# Substitutions in a nanobody against a GIY-YIG nuclease

The target is a GIY-YIG nuclease family protein from Bacteroidota.

Target sequence: MPELFYIYVLESLSSNKRYVGMTIDINRRLKEHNAGKSKFTNAFKPWKIIYSETANSRKSARGREKYLKSAAGRRFLKNIFSLND

Starting nanobody, numbered sequentially: QVQLQESGGGLVQAGSSLRLACAATGSTFNIKKMGWYRQAPGKQRGMVAIITRRGGTEYADSVKGRFTISRDNAKNTVYLQMNSLKPEDTATYYCHAREVRYLNGYEYVIYYWGQGTQVTVSS

Here is the predicted structure of the unmutated complex.
């Protein structure tokens, strides 16, 4: 089975902060963020997932992670969210 | 895990038709919406057509009356029939699916994207 990577975007429930990450276990990773186990995200917990996608390789996933952190990625997400019900 | 496989793209002349197919495999039980997005160079990826599990459809204004999305539930496959193609329809077409998941009472969506199939419409 190919290794599956999740690329995800969190939004803080307590602020307007967003965080982009990647993981092989998205449920465990969200729980870690909300339990304060990540230095970058502890200050703005709790978090919710507002976007996620998958990739079949670590290289592809890192490329998508970098993209979603960029200005182009922010525009992509804004466009996706404006078209959602 | 859901995997999406697109087919049916190609190079055609304006006025021609093409039919795209996208087969979904894997754990498809929680897929609520499927459809097609497209992206031309220098543009954002935009919705073309979406079909819900119950058969409800939504289309971008630019393709209404020319494109038809349909679903074969037995094959977990969606189709996009593209008629009266125009050069402005030239783009990479991505199959798209949305899986709803739940974690501790919270609902979230995983967005699945195919690898894309090129549609090129020459004048």
């Amino acid at each position: 089975m190919p290794e599956l990577f999740y690329i995800y975007v969190l939004e803080s429930l307590s602020s307007n902060k967003r965080y982009v990450g990647m993981t092989i276990d998205i449920n465990r990773r969200l729980k870690e963020h909300n339990a304060g186990k990540s230095k970058f995200t502890n200050a703005f917990k709790p978090w919710k997932i507002i976007y996620s996608e998958t990739a079949n390789s670590r290289k592809s996933a890192r490329g998508r992670e970098k993209y979603l952190k960029s200005a182009a990625g922010r525009r992509f997400l804004k466009n996706i969210f404006s078209l959602n019900d | 895990q859901v995997q999406l496989q697109e087919s049916g793209g190609g190079l055609v002349q304006a006025g021609s038709s093409l039919r795209l197919a996208c087969a979904a495999t894997g754990s498809t039980f929680n897929i609520k919406k499927m459809g097609w997005y497209r992206q031309a160079p220098g543009k954002q990826r935009g919705m073309v057509a979406i079909i819900t599990r119950r058969g409800g459809t939504e289309y971008a204004d630019s393709v209404k009356g020319r494109f038809t999305i349909s679903r074969d539930n037995a094959k977990n496959t969606v189709y996009l029939q593209m008629n009266s193609l125009k050069p402005e329809d030239t783009a990479t077409y991505y199959c798209h699916a949305r899986e709803v998941r739940y974690l501790n009472g919270y609902e979230y969506v995983i967005y699945y994207w195919g690898q894309g199939t090129q549609v090129t419409v020459s004048s």

All the structures and binding effects we discuss are computed, not measured in a laboratory.

## L103V, Y108F, Y112K

We begin in the binder's CDR3. L103 rests against target N27 and L30, Y108 lies on target I26 and I49 and hydrogen-bonds to N27, and Y112 grazes target T54. According to the prediction, this mutant binds worse than the best design so far, our starting nanobody. It cannot be placed reliably, so contacts offer no explanation.

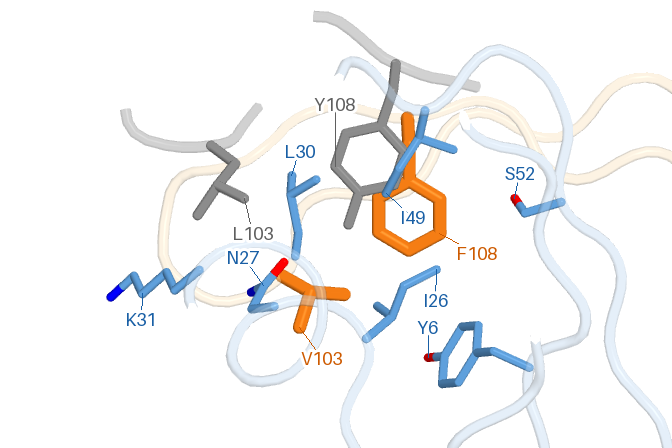
Y108F and L103V near target I26, N27, L30 and I49, with old side chains gray, new ones orange and target residues blue. Each close-up shows one of several predicted models, with close polar atoms joined by dashes; the text goes by what most predictions agree on, which may be fewer bonds.

## K33R, N104K, Y112S

K33, in CDR1, forms a salt bridge with target D85, while CDR3's N104 and Y112 brush target K31 and T54. With these substitutions, the binder is expected to grip more loosely. Arginine preserves the charge at 33, but the pose is too uncertain to single out a cause.

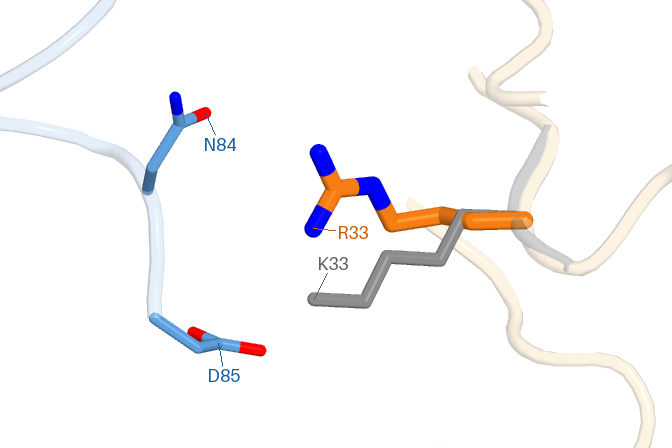
K33R, overlaid on the earlier pose, beside target N84 and D85.

## R98Q, N104D, V109S

In CDR3, R98 hydrogen-bonds to target N84, N104 skims target K31, and V109 makes a backbone hydrogen bond to target S52. The predicted outcome is essentially no change. Q98 and D104 find no lasting partner, S109 only brushes target Y51 and S52, and some packing disappears elsewhere. Those lost contacts may be dispensable here. We keep the starting design.

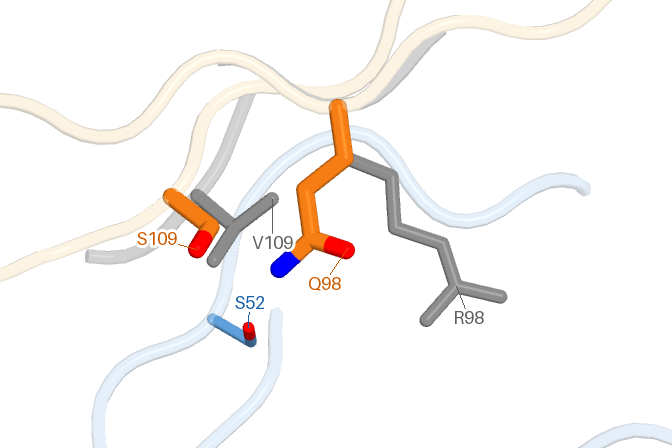
V109S and R98Q near target S52, with the old binder overlaid on the new pose.

## R101F, N104Y, Y112F

CDR3's R101 leans on target Y6 and hydrogen-bonds to it, while N104 and Y112 lie at the fringe. This mutant is predicted to bind far worse than the best design so far. No dependable pose emerges. Phenylalanine cannot make arginine's hydrogen bond, though any of the three substitutions could be responsible.

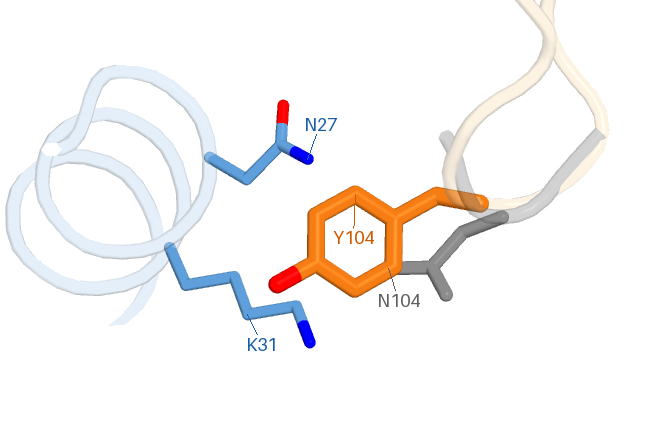
N104Y, overlaid on the earlier pose, near target N27 and K31.

## R101K, Y108K, Y111S

R101 meets target Y6, and Y108 meets target I26, N27 and I49. Also in CDR3, Y111 covers target Y51 and I80, hydrogen-bonds to N84 and pairs backbones with S52. Once these substitutions are made, the modelled grip is much looser. The binder's position is unresolved, but removing two rings from largely nonpolar patches is plausibly costly.

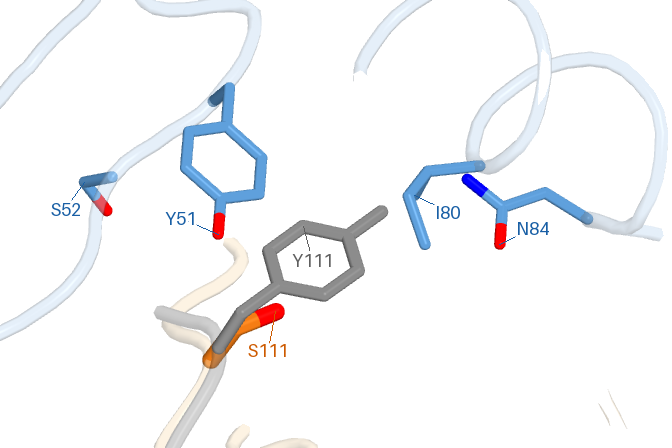
Y111S, overlaid on the earlier pose, among target Y51, S52, I80 and N84.

## E58K

CDR2's E58 sits near target D85, negative beside negative. Reversing its charge leaves predicted engagement about the same. K58 merely grazes target L83, while binder R45 now approaches the like-charged target R64. Perhaps one repulsion replaces another. We leave this substitution behind.

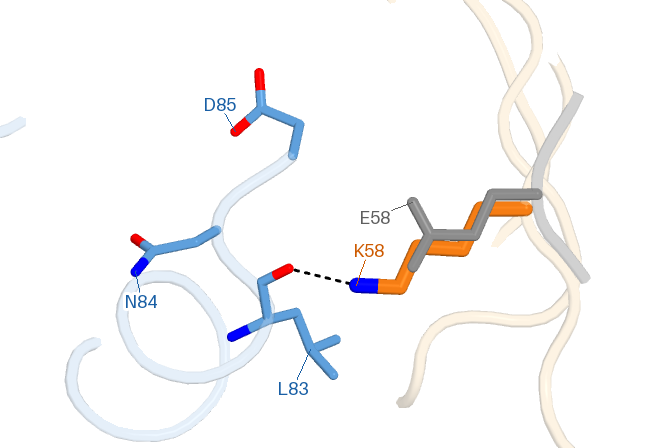
E58K beside target L83, N84 and D85.

## L103P, N104Q, Y108P

L103, N104 and Y108 all reach the target helix running from I26 through K31. The prediction has this mutant binding far worse. It yields no trustworthy pose, although two prolines, which restrict the backbone and cannot donate its hydrogen bonds, could well distort CDR3.

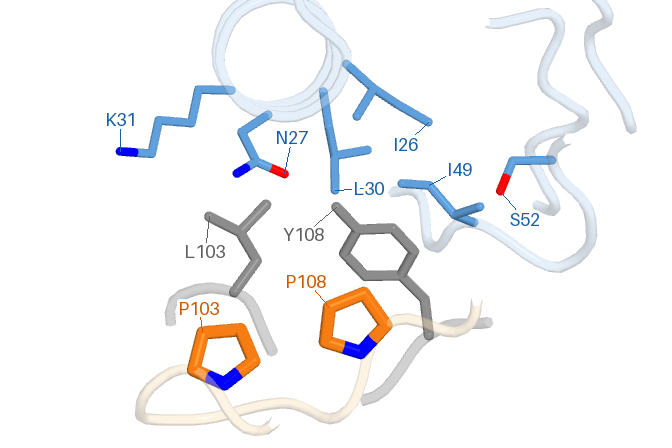
Y108P and L103P, overlaid on the earlier pose, near target I26, N27, L30 and I49.

## L103M, I110Y, Y111L

L103 touches target N27 and L30, neighbouring CDR3 residue I110 touches target Y6, and Y111 spans target Y51 and I80. We expect a much weaker grip from this mutant. Its placement is uncertain, so we can only infer that hydrophobic character alone is not enough.

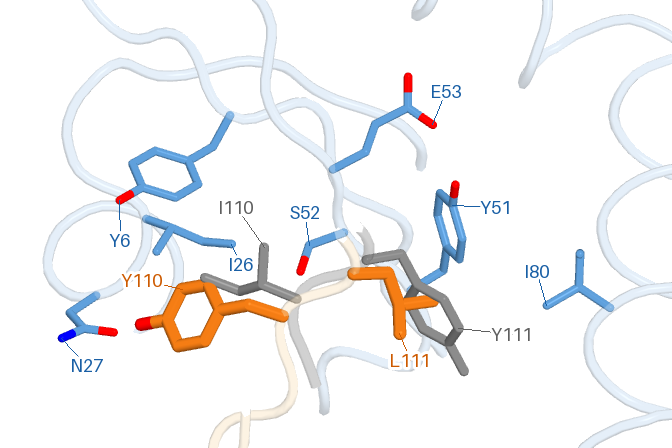
Y111L and I110Y, overlaid on the earlier pose, near target Y6, Y51, S52 and I80.

## Y108L, V109T, I110L

These consecutive residues contact target I26, N27 and I49 through Y108, S52 through V109, and Y6 through I110. The predicted outcome is an improvement, and this becomes the best design so far.

L108 now nestles among target I26, L30 and I49. T109 pairs backbones with target I49 and S52 and rests on I50, while L110 reaches target Y6, S52 and E53. Binder Y106 gains contact with target L13 and N34, binder R101 switches from target Y6 to N27, and R98 loses its hydrogen bond. Together, the substitutions seem to seat CDR3 more closely along the target's strand.

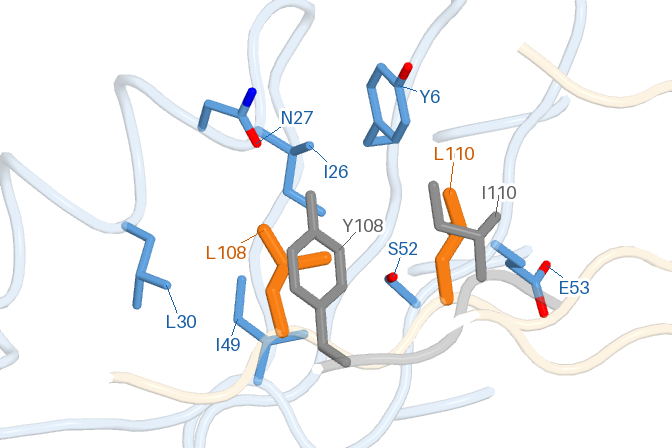
Y108L and I110L among target Y6, I26, L30, I49, S52 and E53.

## T109M

Now we alter only T109, with its hold on target I49, I50 and S52. According to the prediction, the mutant binds far worse than the best design so far. M109 keeps the bonds to target S52 but loses I49 and I50, and binder L103 leaves target L30 and K31. The long side chain probably fits poorly along the strand, shifting the loop.

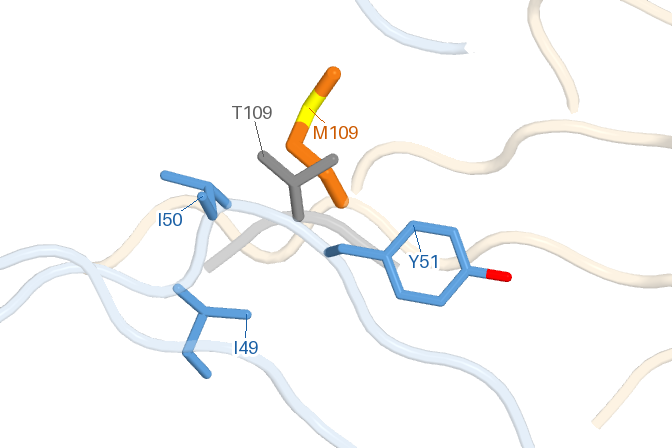
T109M beside target I49, I50 and Y51.

## F29S, I50T, E58K

CDR1's F29 and CDR2's E58 have no persistent target partner here, and binder I50, also in CDR2, grazes target N84. With these substitutions, the modelled grip tightens, so we carry all three forward.

S29 remains out of contact, T50 brushes target L83, and K58 forms a salt bridge with target D85. Binder R98 regains target N84, while R101 loses its bond to target N27. The charge pairing may help, but E58K alone was neutral in the starting design, so we cannot give it sole credit.

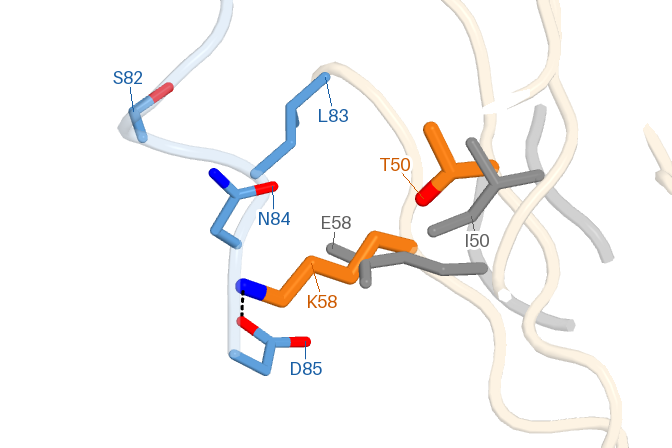
E58K and I50T near target S82, L83, N84 and D85.

## L103K, Y106L, Y111H

Back in CDR3, L103 lies against target N27, L30 and K31, Y106 against target L13, N34 and P46, and Y111 against target Y51 and I80. The result is a large loss in predicted engagement. No reliable pose survives. A lysine near target K31 could be repelled, and both tyrosines give way to smaller side chains.

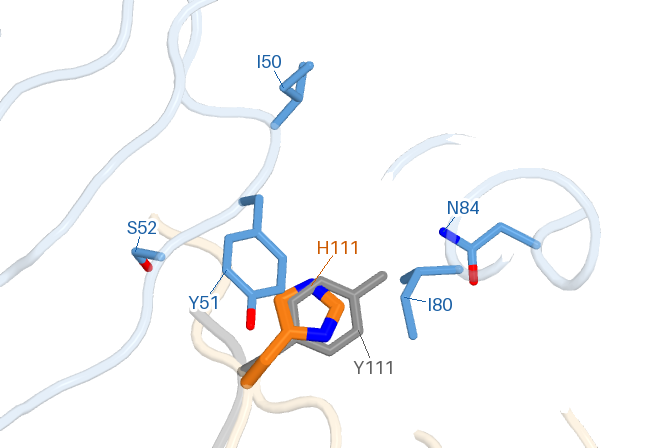
Y111H, overlaid on the earlier pose, near target Y51, S52, I80 and N84.

## L108Y

L108 sits among target I26, L30 and I49, and we restore the original tyrosine. This mutant is predicted to bind far worse. Y108 retains only target I49, and binder R98 lets go of target N84. Because this substitution comes alone, it supports leucine specifically: in this loop, a compact aliphatic side chain apparently fits better than a ring.

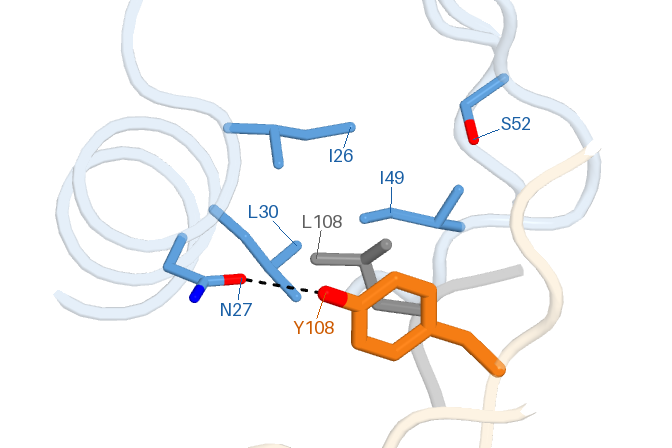
L108Y among target I26, N27, L30 and I49.

## Y106F, T109V, Y111L

Y106 contacts target L13, N34 and P46, T109 follows the target strand, and Y111 covers target Y51 and I80 and bonds to N84. Once these substitutions are made, the expected grip is far looser. Each removes a hydroxyl, and one also a ring, but without a credible pose we cannot say which matters.

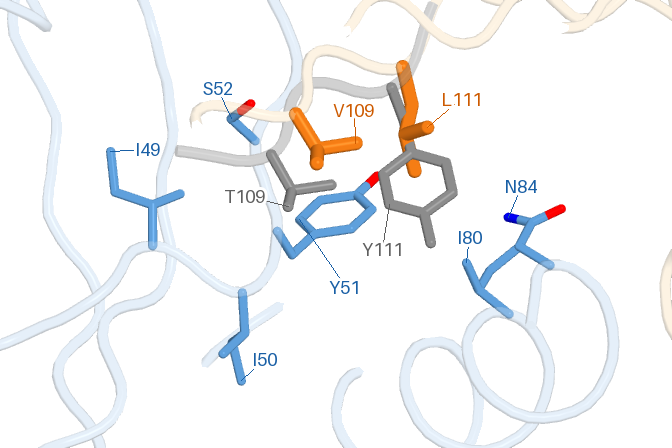
Y111L and T109V, overlaid on the earlier pose, near target I49, I50, Y51 and I80.

## K33G

In the best design so far, CDR1's K33 hydrogen-bonds to the backbone of target L83. Removing its side chain improves predicted engagement, and we keep the substitution. G33 makes no steady contact, but binder Y37 gains target F76 and binder R101 recovers target N27, while binder Q1 leaves target L4. The freed space may let the target's last helix settle against the framework, although that is an inference.

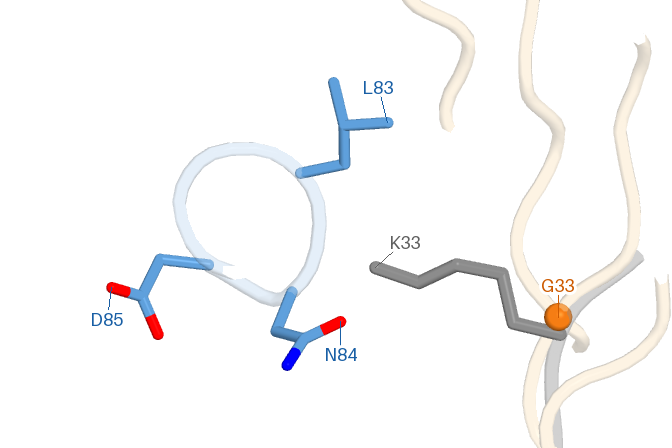
K33G near target L83, N84 and D85.

## T50H, N104F, Y111S

T50 rests on target L83, N104 skims target K31, and Y111 engages target Y51, S52, I80 and N84. The prediction has this mutant binding far worse than the best design so far. H50 keeps target L83 and F104 settles against target K31. S111 retains target Y51 and the S52 backbone pairing but loses I80 and N84, and binder Y37 loses target F76 and N79. Serine is probably too short to bridge strand and helix, though it is never tested alone.

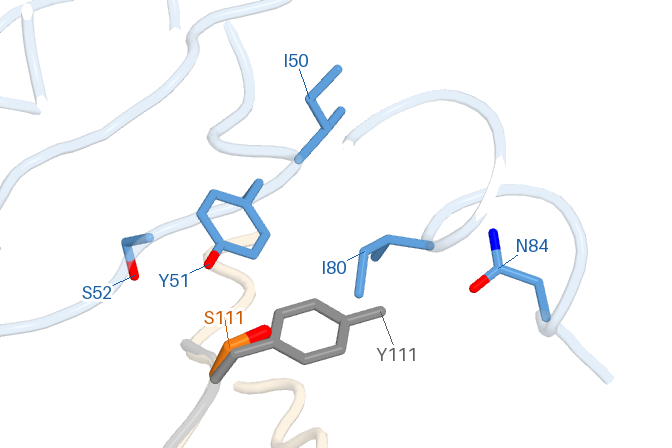
Y111S, shown with target Y51, S52, I80 and N84.

## The design as a whole

The best design overall carries F29S, K33G, I50T, E58K, Y108L, V109T and I110L. It is predicted to bind far better than the start, with a confidently modelled interface.

Final sequence: QVQLQESGGGLVQAGSSLRLACAATGSTSNIKGMGWYRQAPGKQRGMVATITRRGGTKYADSVKGRFTISRDNAKNTVYLQMNSLKPEDTATYYCHAREVRYLNGYELTLYYWGQGTQVTVSS

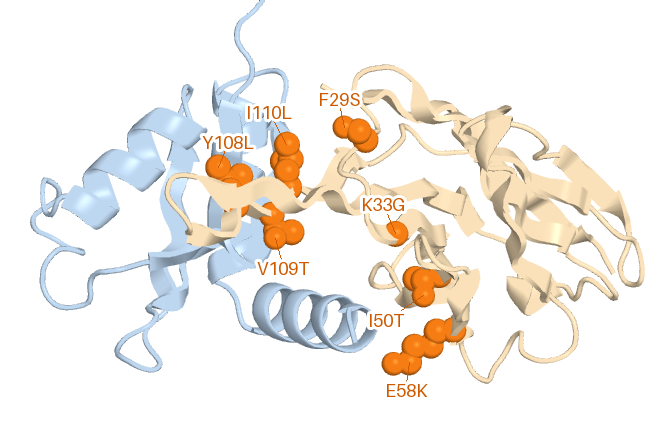
The final complex, with the target pale blue, the binder pale orange and side chains that differ from the start as orange spheres.

## What this target wants

The predictions favor a CDR3 that pairs backbones with the target strand at I49 and S52, through binder positions 107, 109 and 111. They favor leucine at 108 for target I26, L30 and I49, and a small side chain such as threonine at 109. Leucine at 110 accompanies these, though its own contribution is not isolated.

Binder Y111 links target Y51, I80 and N84, and binder L103 covers target N27, L30 and K31. Every mutant replacing either is predicted to bind worse, always with other substitutions present, so keeping both is prudent.

Along the target's last helix, the models place framework aromatics Y37 and W113 against target F76 and I80. They favor glycine over lysine at binder 33, with T50 and K58 beside target L83. They argue against methionine at 109, tyrosine at 108 and, less directly, prolines in this stretch of CDR3.